# Fitting a minibinder to acylphosphatase

The surface covered on this target, acylphosphatase from Serratia proteamaculans, includes a glycine-rich loop running into a helix, a neighboring arginine-bearing loop and the chain's aromatic end.

Target sequence: MTQVCIAAYVYGVVQGVGFRYNTQHQATALGLSGYARNLDDGSVEVLACGEQPQVDKLVEWLKNGGPRSARVDRVLVEPRGAADFQGFSIRY

Starting 92-residue minibinder: MSLEELERKLREQFETIQEIRRRHFREALKKVKSGEITPEEAREEVSRLAAFGVLSREATDALLAQADEELLENAFLEARHDFEHLLEKLRQ

Modelled complex:
Amino acid sequence: MTQVCIAAYVYGVVQGVGFRYNTQHQATALGLSGYARNLDDGSVEVLACGEQPQVDKLVEWLKNGGPRSARVDRVLVEPRGAADFQGFSIRY
Amino acid sequence: MSLEELERKLREQFETIQEIRRRHFREALKKVKSGEITPEEAREEVSRLAAFGVLSREATDALLAQADEELLENAFLEARHDFEHLLEKLRQ
Repeated sequence: MTQVCIAAYVYGVVQGVGFRYNTQHQATALGLSGYARNLDDGSVEVLACGEQPQVDKLVEWLKNGGPRSARVDRVLVEPRGAADFQGFSIRY
Repeated sequence: MSLEELERKLREQFETIQEIRRRHFREALKKVKSGEITPEEAREEVSRLAAFGVLSREATDALLAQADEELLENAFLEARHDFEHLLEKLRQ
């Protein structure tokens, strides 16, 4: 019923280690839509939309280090307005 | 040469390079797992094989330090996804 969207900016060793691929898998399993995108500063932007509890689970997973191949140093979370995505993709 | 022929050649080169890199990373990973070399020493071995430059130094170190073939394979799968995106852009 209620859809929320957030953007999580993930800093650390998060590019080139399969982070976007694993985030896509995790978000899809949680029923979330949105995308993961590498940014020029070396961080990854994760935009996720869905049910609040499922969004919270994704954010907690990111804050707890995401996939073992990555080193997550910091996650900054910002609310976003509603958006309509089909599935969870890797964006460029 | 046609665009279709160029794309086919690029895919063949990508697959060949990925197989060579995958094999050398796995061999280096085995040495790290057994304690024969450090992750830093393994990165130096891999970098001398022109695998360096696709992954950052930090990302290579992180992948090798995990001593986990599944995590390494996920990084290669992500690279394939990125490569397919580049081919899609060439069609535009």

All structures and effects on binding are computed, not measured. Each candidate alters the working design, the best so far. Target residues are labelled as such; all others are the binder's.

## Helices 3 and 4 against the target loops

Problem: What follows from swapping arginine 21 to tyrosine, glutamate 58 to arginine and alanine 79 to phenylalanine?

Solution: The set is predicted to impair binding. Only Glu58 has a steady partner beforehand, target Val13. The candidate cannot be placed reliably, leaving the cause open.

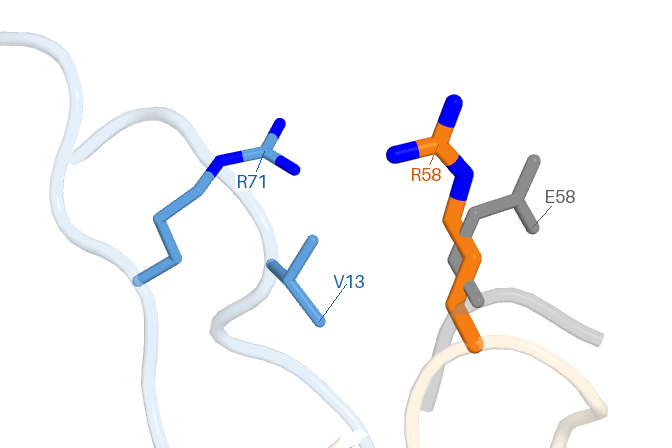
Glutamate 58 to arginine near target Val13 and Arg71, with the old side chain gray, the new orange and target residues blue. These views use one predicted model apiece and draw its polar contacts as dashes; a bond that most other predictions lack is treated as absent in the text.

Problem: How do leucine 77 to glutamate and glutamate 78 to aspartate fare?

Solution: They are computed to be unfavorable. Leu77 rests on target Tyr21, while Glu78 hydrogen-bonds to the backbone of target Gly18, Arg20 and Tyr21 and forms a salt bridge with that arginine. No dependable pose emerges, but aspartate may be too short.

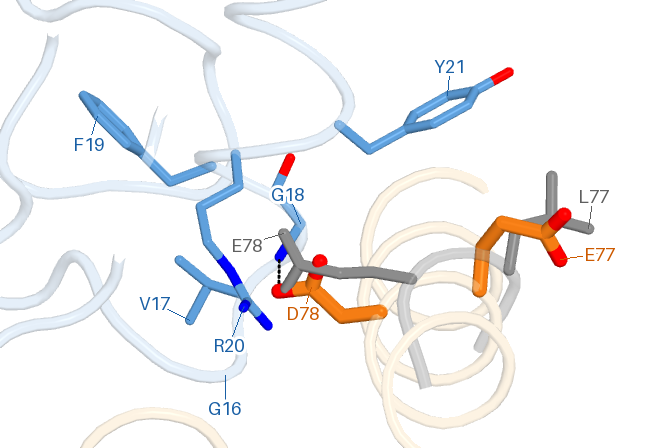
Leucine 77 to glutamate and glutamate 78 to aspartate beside target Gly16 through Tyr21.

Problem: What if glutamate 78 to aspartate accompanies asparagine 74 to tyrosine and alanine 75 to leucine?

Solution: Impaired binding is again predicted. Originally, Asn74 hydrogen-bonds to target Asn22 and Ala75 meets target Val17. Larger residues might crowd these spots, though the new arrangement is uncertain.

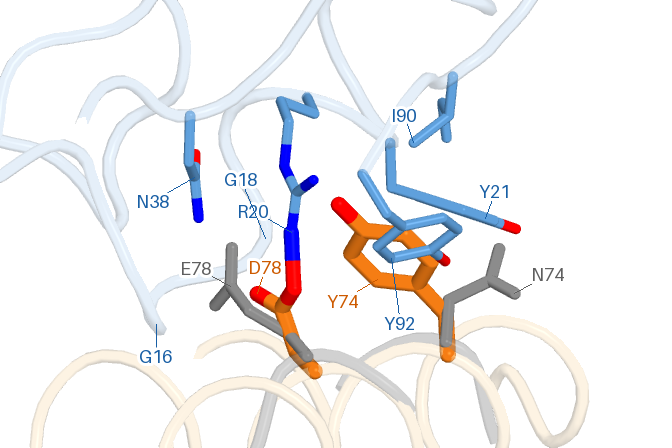
Glutamate 78 to aspartate and asparagine 74 to tyrosine near target Arg20 and Tyr21, with the old binder overlaid on the new pose.

Problem: What about alanine 62 to glutamine with glutamine 66 to asparagine?

Solution: This pair is computed to be strongly favorable and enters the working design. Ala62 only grazes target Val13 and Ser69; Gln62 packs against both, plus target Ala70 and Arg71, and hydrogen-bonds to the target Ala70 backbone. Asn66 eases away from target Arg68, and Glu78 gains a bond to the target Phe19 backbone. Glutamine's reach plausibly explains the gain, although neither swap is tested alone.

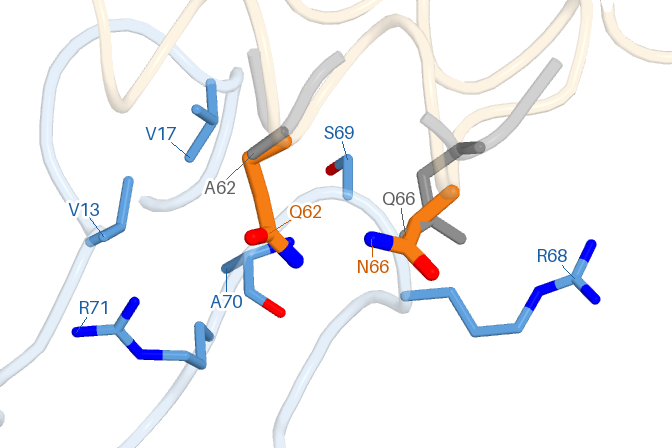
Alanine 62 to glutamine and glutamine 66 to asparagine near target Val13 and Arg68 through Arg71.

## Helix 3 and the surrounding scaffold

Problem: Do isoleucine 20 to leucine and arginine 23 to lysine matter?

Solution: Predicted binding is essentially unchanged, so neither is kept. Both helix 1 positions lack steady target contact before and after.

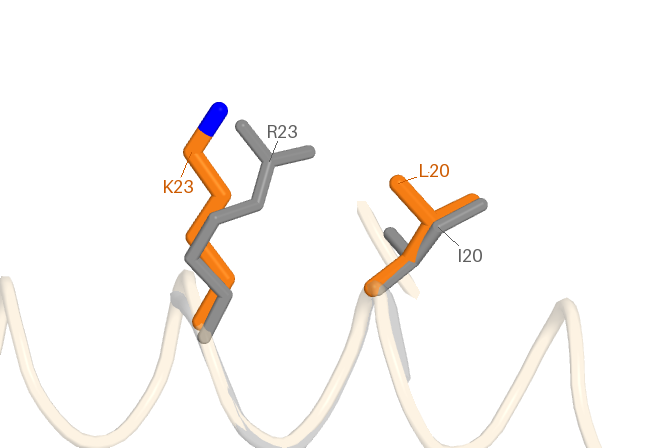
Isoleucine 20 to leucine and arginine 23 to lysine.

Problem: Where do glutamate 58 to methionine and asparagine 66 to glutamate lead?

Solution: They are predicted to impair binding severely. Glu58 lies against target Val13 and Asn66 brushes target Arg68. The replacements look chemically compatible, yet yield no trustworthy pose to explain the loss.

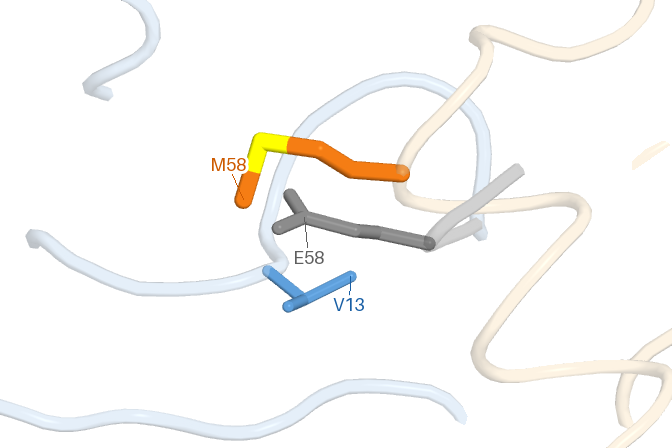
Glutamate 58 to methionine beside target Val13.

Problem: What does alanine 59 to methionine do alone?

Solution: It is computed to be highly unfavorable. Ala59 skims target Val13 and Gln15 through Val17. With methionine the binder has no reliable placement, suggesting too little room.

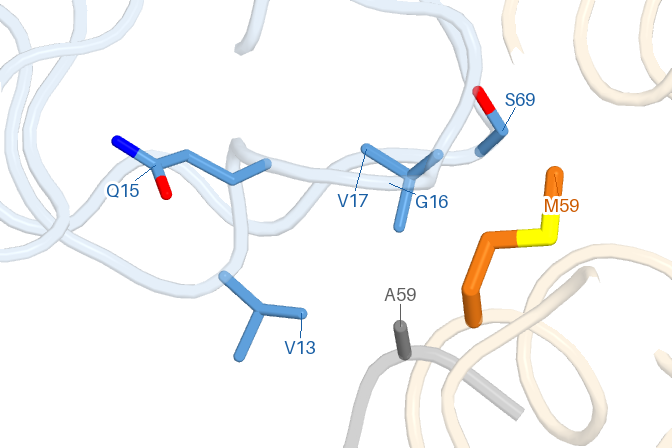
Alanine 59 to methionine near target Val13, Gln15 through Val17 and Ser69.

Problem: How about arginine 43 to tyrosine, glutamate 44 to arginine and alanine 51 to glycine?

Solution: Binding is predicted to improve slightly, and all three carry forward. None steadily touches the target before or after, so contacts offer no explanation.

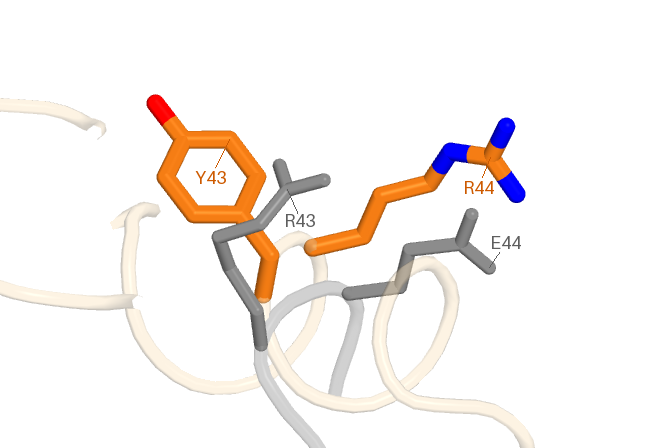
Arginine 43 to tyrosine and glutamate 44 to arginine.

## The target's Arg68 loop and tyrosines

Problem: What comes of leucine 63 to histidine, leucine 71 to glutamate and alanine 75 to methionine?

Solution: The combination is computed to be very unfavorable. Leu63's contact with target Val17 gives way to His63 bonds with the backbone of target Arg68 and Ala70. Glu71 also bonds to that arginine's backbone, while Met75 stays on target Val17. The binder shifts, losing packing at target Val13 and Gly16, which the new bonds apparently cannot repay.

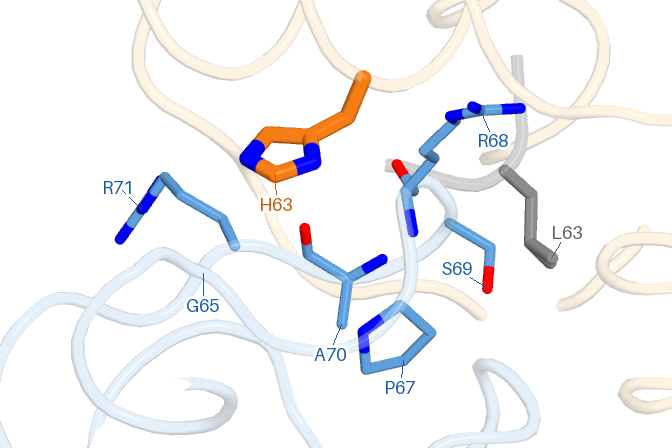
Leucine 63 to histidine near target Arg68 and Ala70, with the old binder overlaid on the new pose.

Problem: How does histidine 81 to methionine compare?

Solution: The swap is predicted to improve binding and is kept. Met81 gives up histidine's packing and side-chain hydrogen bond with target Tyr92, retains the backbone bond, and lies against target Tyr21 as well as Ile90. A flexible, nonpolar chain seems to suit this hydrophobic patch.

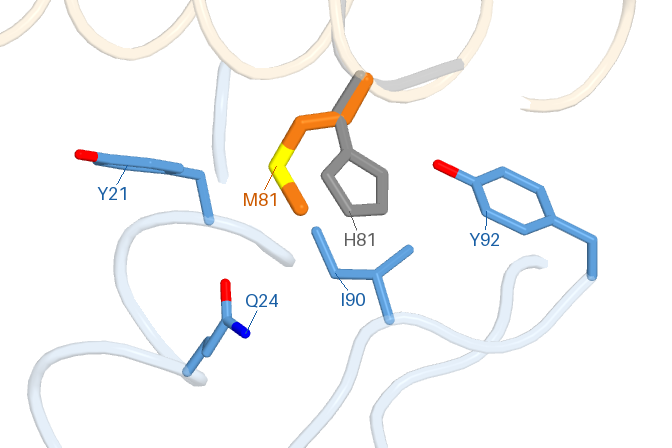
Histidine 81 to methionine among target Tyr21, Ile90 and Tyr92.

Problem: What happens with glutamine 62 to isoleucine and asparagine 74 to aspartate?

Solution: A large impairment of binding is predicted. Ile62 still meets target Val13 and Ser69, but cannot make the working design's bonds from Gln62 to the backbone of target Arg68 and Ala70. Asp74 keeps the bond to target Asn22, making position 62 the likelier cause.

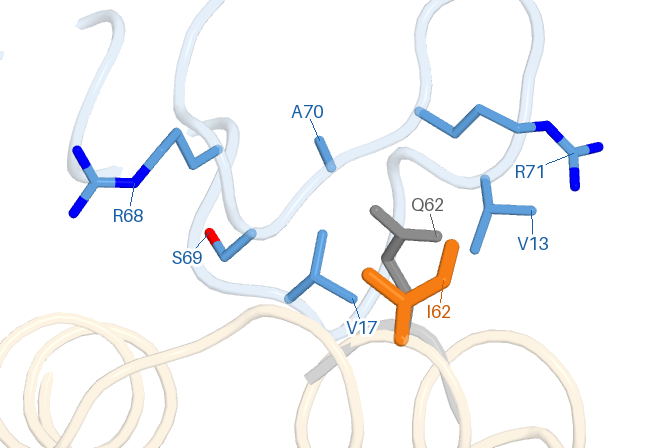
Glutamine 62 to isoleucine near target Val13 and Arg68 through Arg71.

Problem: And alanine 67 to glycine, leucine 71 to asparagine and glutamate 78 to aspartate?

Solution: Together they are computed to be strongly unfavorable. Asp78 keeps the salt bridge but bonds to the target backbone only at Gly18. Asn71 loses packing on target Arg68, and Gly67 a faint touch on target Ser69. Shorter side chains probably loosen the fit.

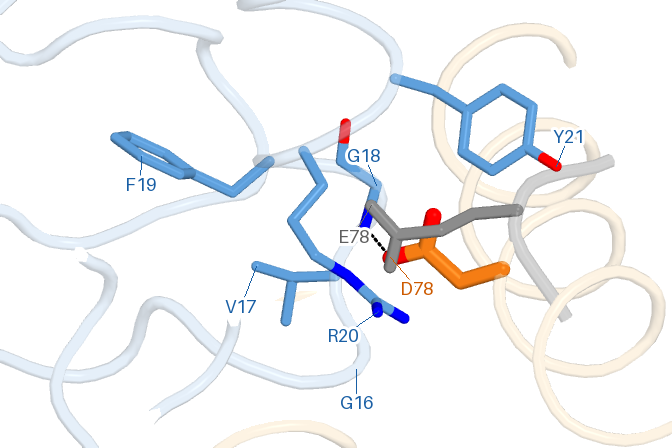
Glutamate 78 to aspartate beside target Gly16 through Tyr21.

Problem: What results from asparagine 74 to glycine with methionine 81 to histidine?

Solution: This candidate is predicted to impair binding. Gly74 loses the bond to target Asn22, and His81 trades packing on target Tyr21 for target Tyr92. Because this undoes an earlier gain, glycine's share is unclear.

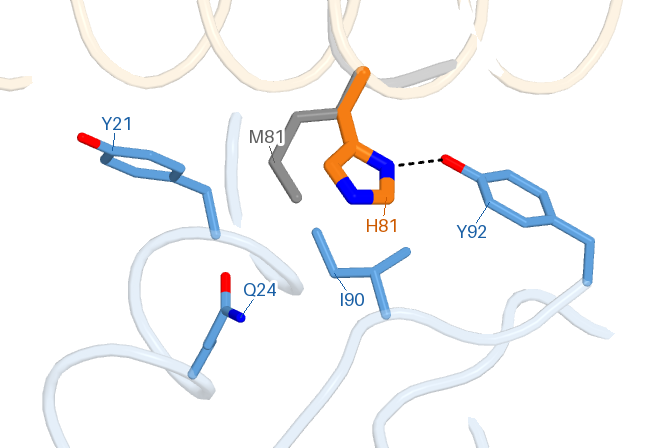
Methionine 81 to histidine among target Tyr21, Ile90 and Tyr92.

## Around the target's Gln15 loop

Problem: What does alanine 59 to serine bring?

Solution: It is computed to be about neutral, and alanine stays. Serine turns a glancing contact into a hydrogen bond with the target Gln15 backbone, perhaps just offsetting the cost of shedding water.

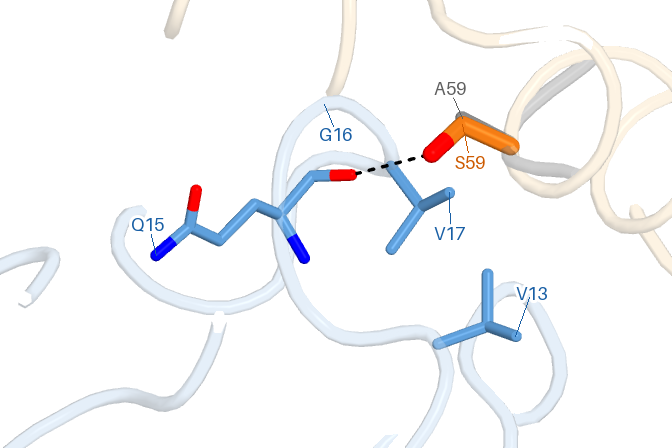
Alanine 59 to serine near target Val13 and Gln15 through Val17.

Problem: How do alanine 59 to valine, asparagine 66 to tryptophan and leucine 71 to tyrosine perform?

Solution: They are predicted to impair binding greatly. Val59 presses on target Gly16 and Val17, Tyr71 adds target Pro67, and Trp66 merely brushes target Arg68. Meanwhile Leu55 loses target Gly16 and Gln62 loses target Ala70, so added bulk may displace existing contacts.

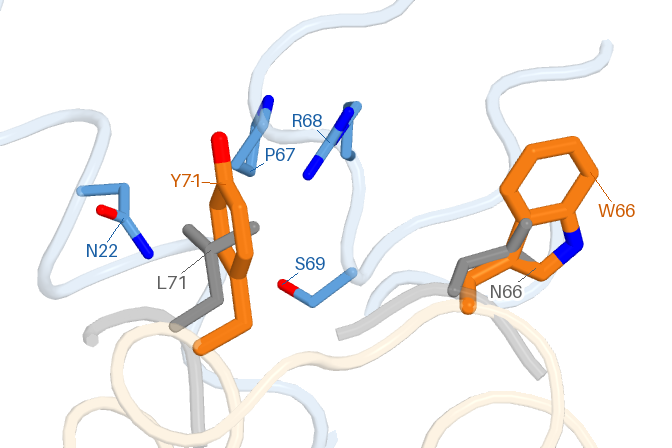
Leucine 71 to tyrosine and asparagine 66 to tryptophan near target Pro67 through Ser69.

## The whole interface

The best design, predicted to bind far better than the start, carries Tyr43, Arg44, Gly51, Gln62, Asn66 and Met81.

Final sequence: MSLEELERKLREQFETIQEIRRRHFREALKKVKSGEITPEEAYREVSRLAGFGVLSREATDQLLANADEELLENAFLEARMDFEHLLEKLRQ

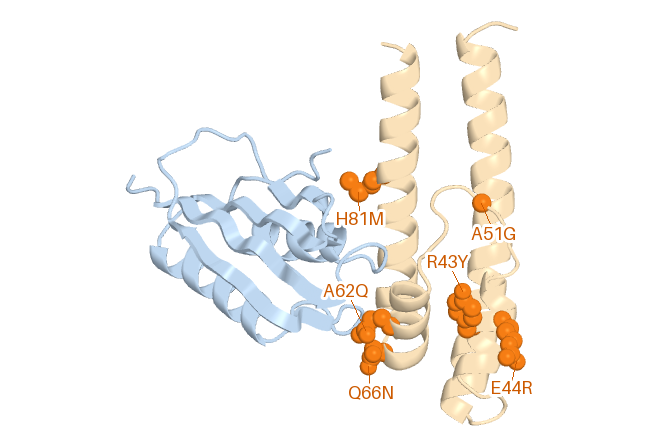
The final complex, with the target pale blue, the binder pale orange and changed side chains as orange spheres.

The predictions favor polar side chains long enough to reach the target's backbone: Glu78 at target Gly18 through Tyr21, and Gln62 at target Arg68 and Ala70. They favor nonpolar packing nearby, most clearly Met81 on target Tyr21 and Ile90, alongside Leu63, Leu71, Ala75 and Leu77. Asn74 bonds to target Asn22, while acidic Asp68 and Asp82 pair with target arginines.

They disfavor bulk at position 59, where alanine or serine fits. Combined swaps also argue against shortening Glu78, replacing Glu58 or making the interface leucines polar. Extra contacts appear to offer little when they dislodge established ones.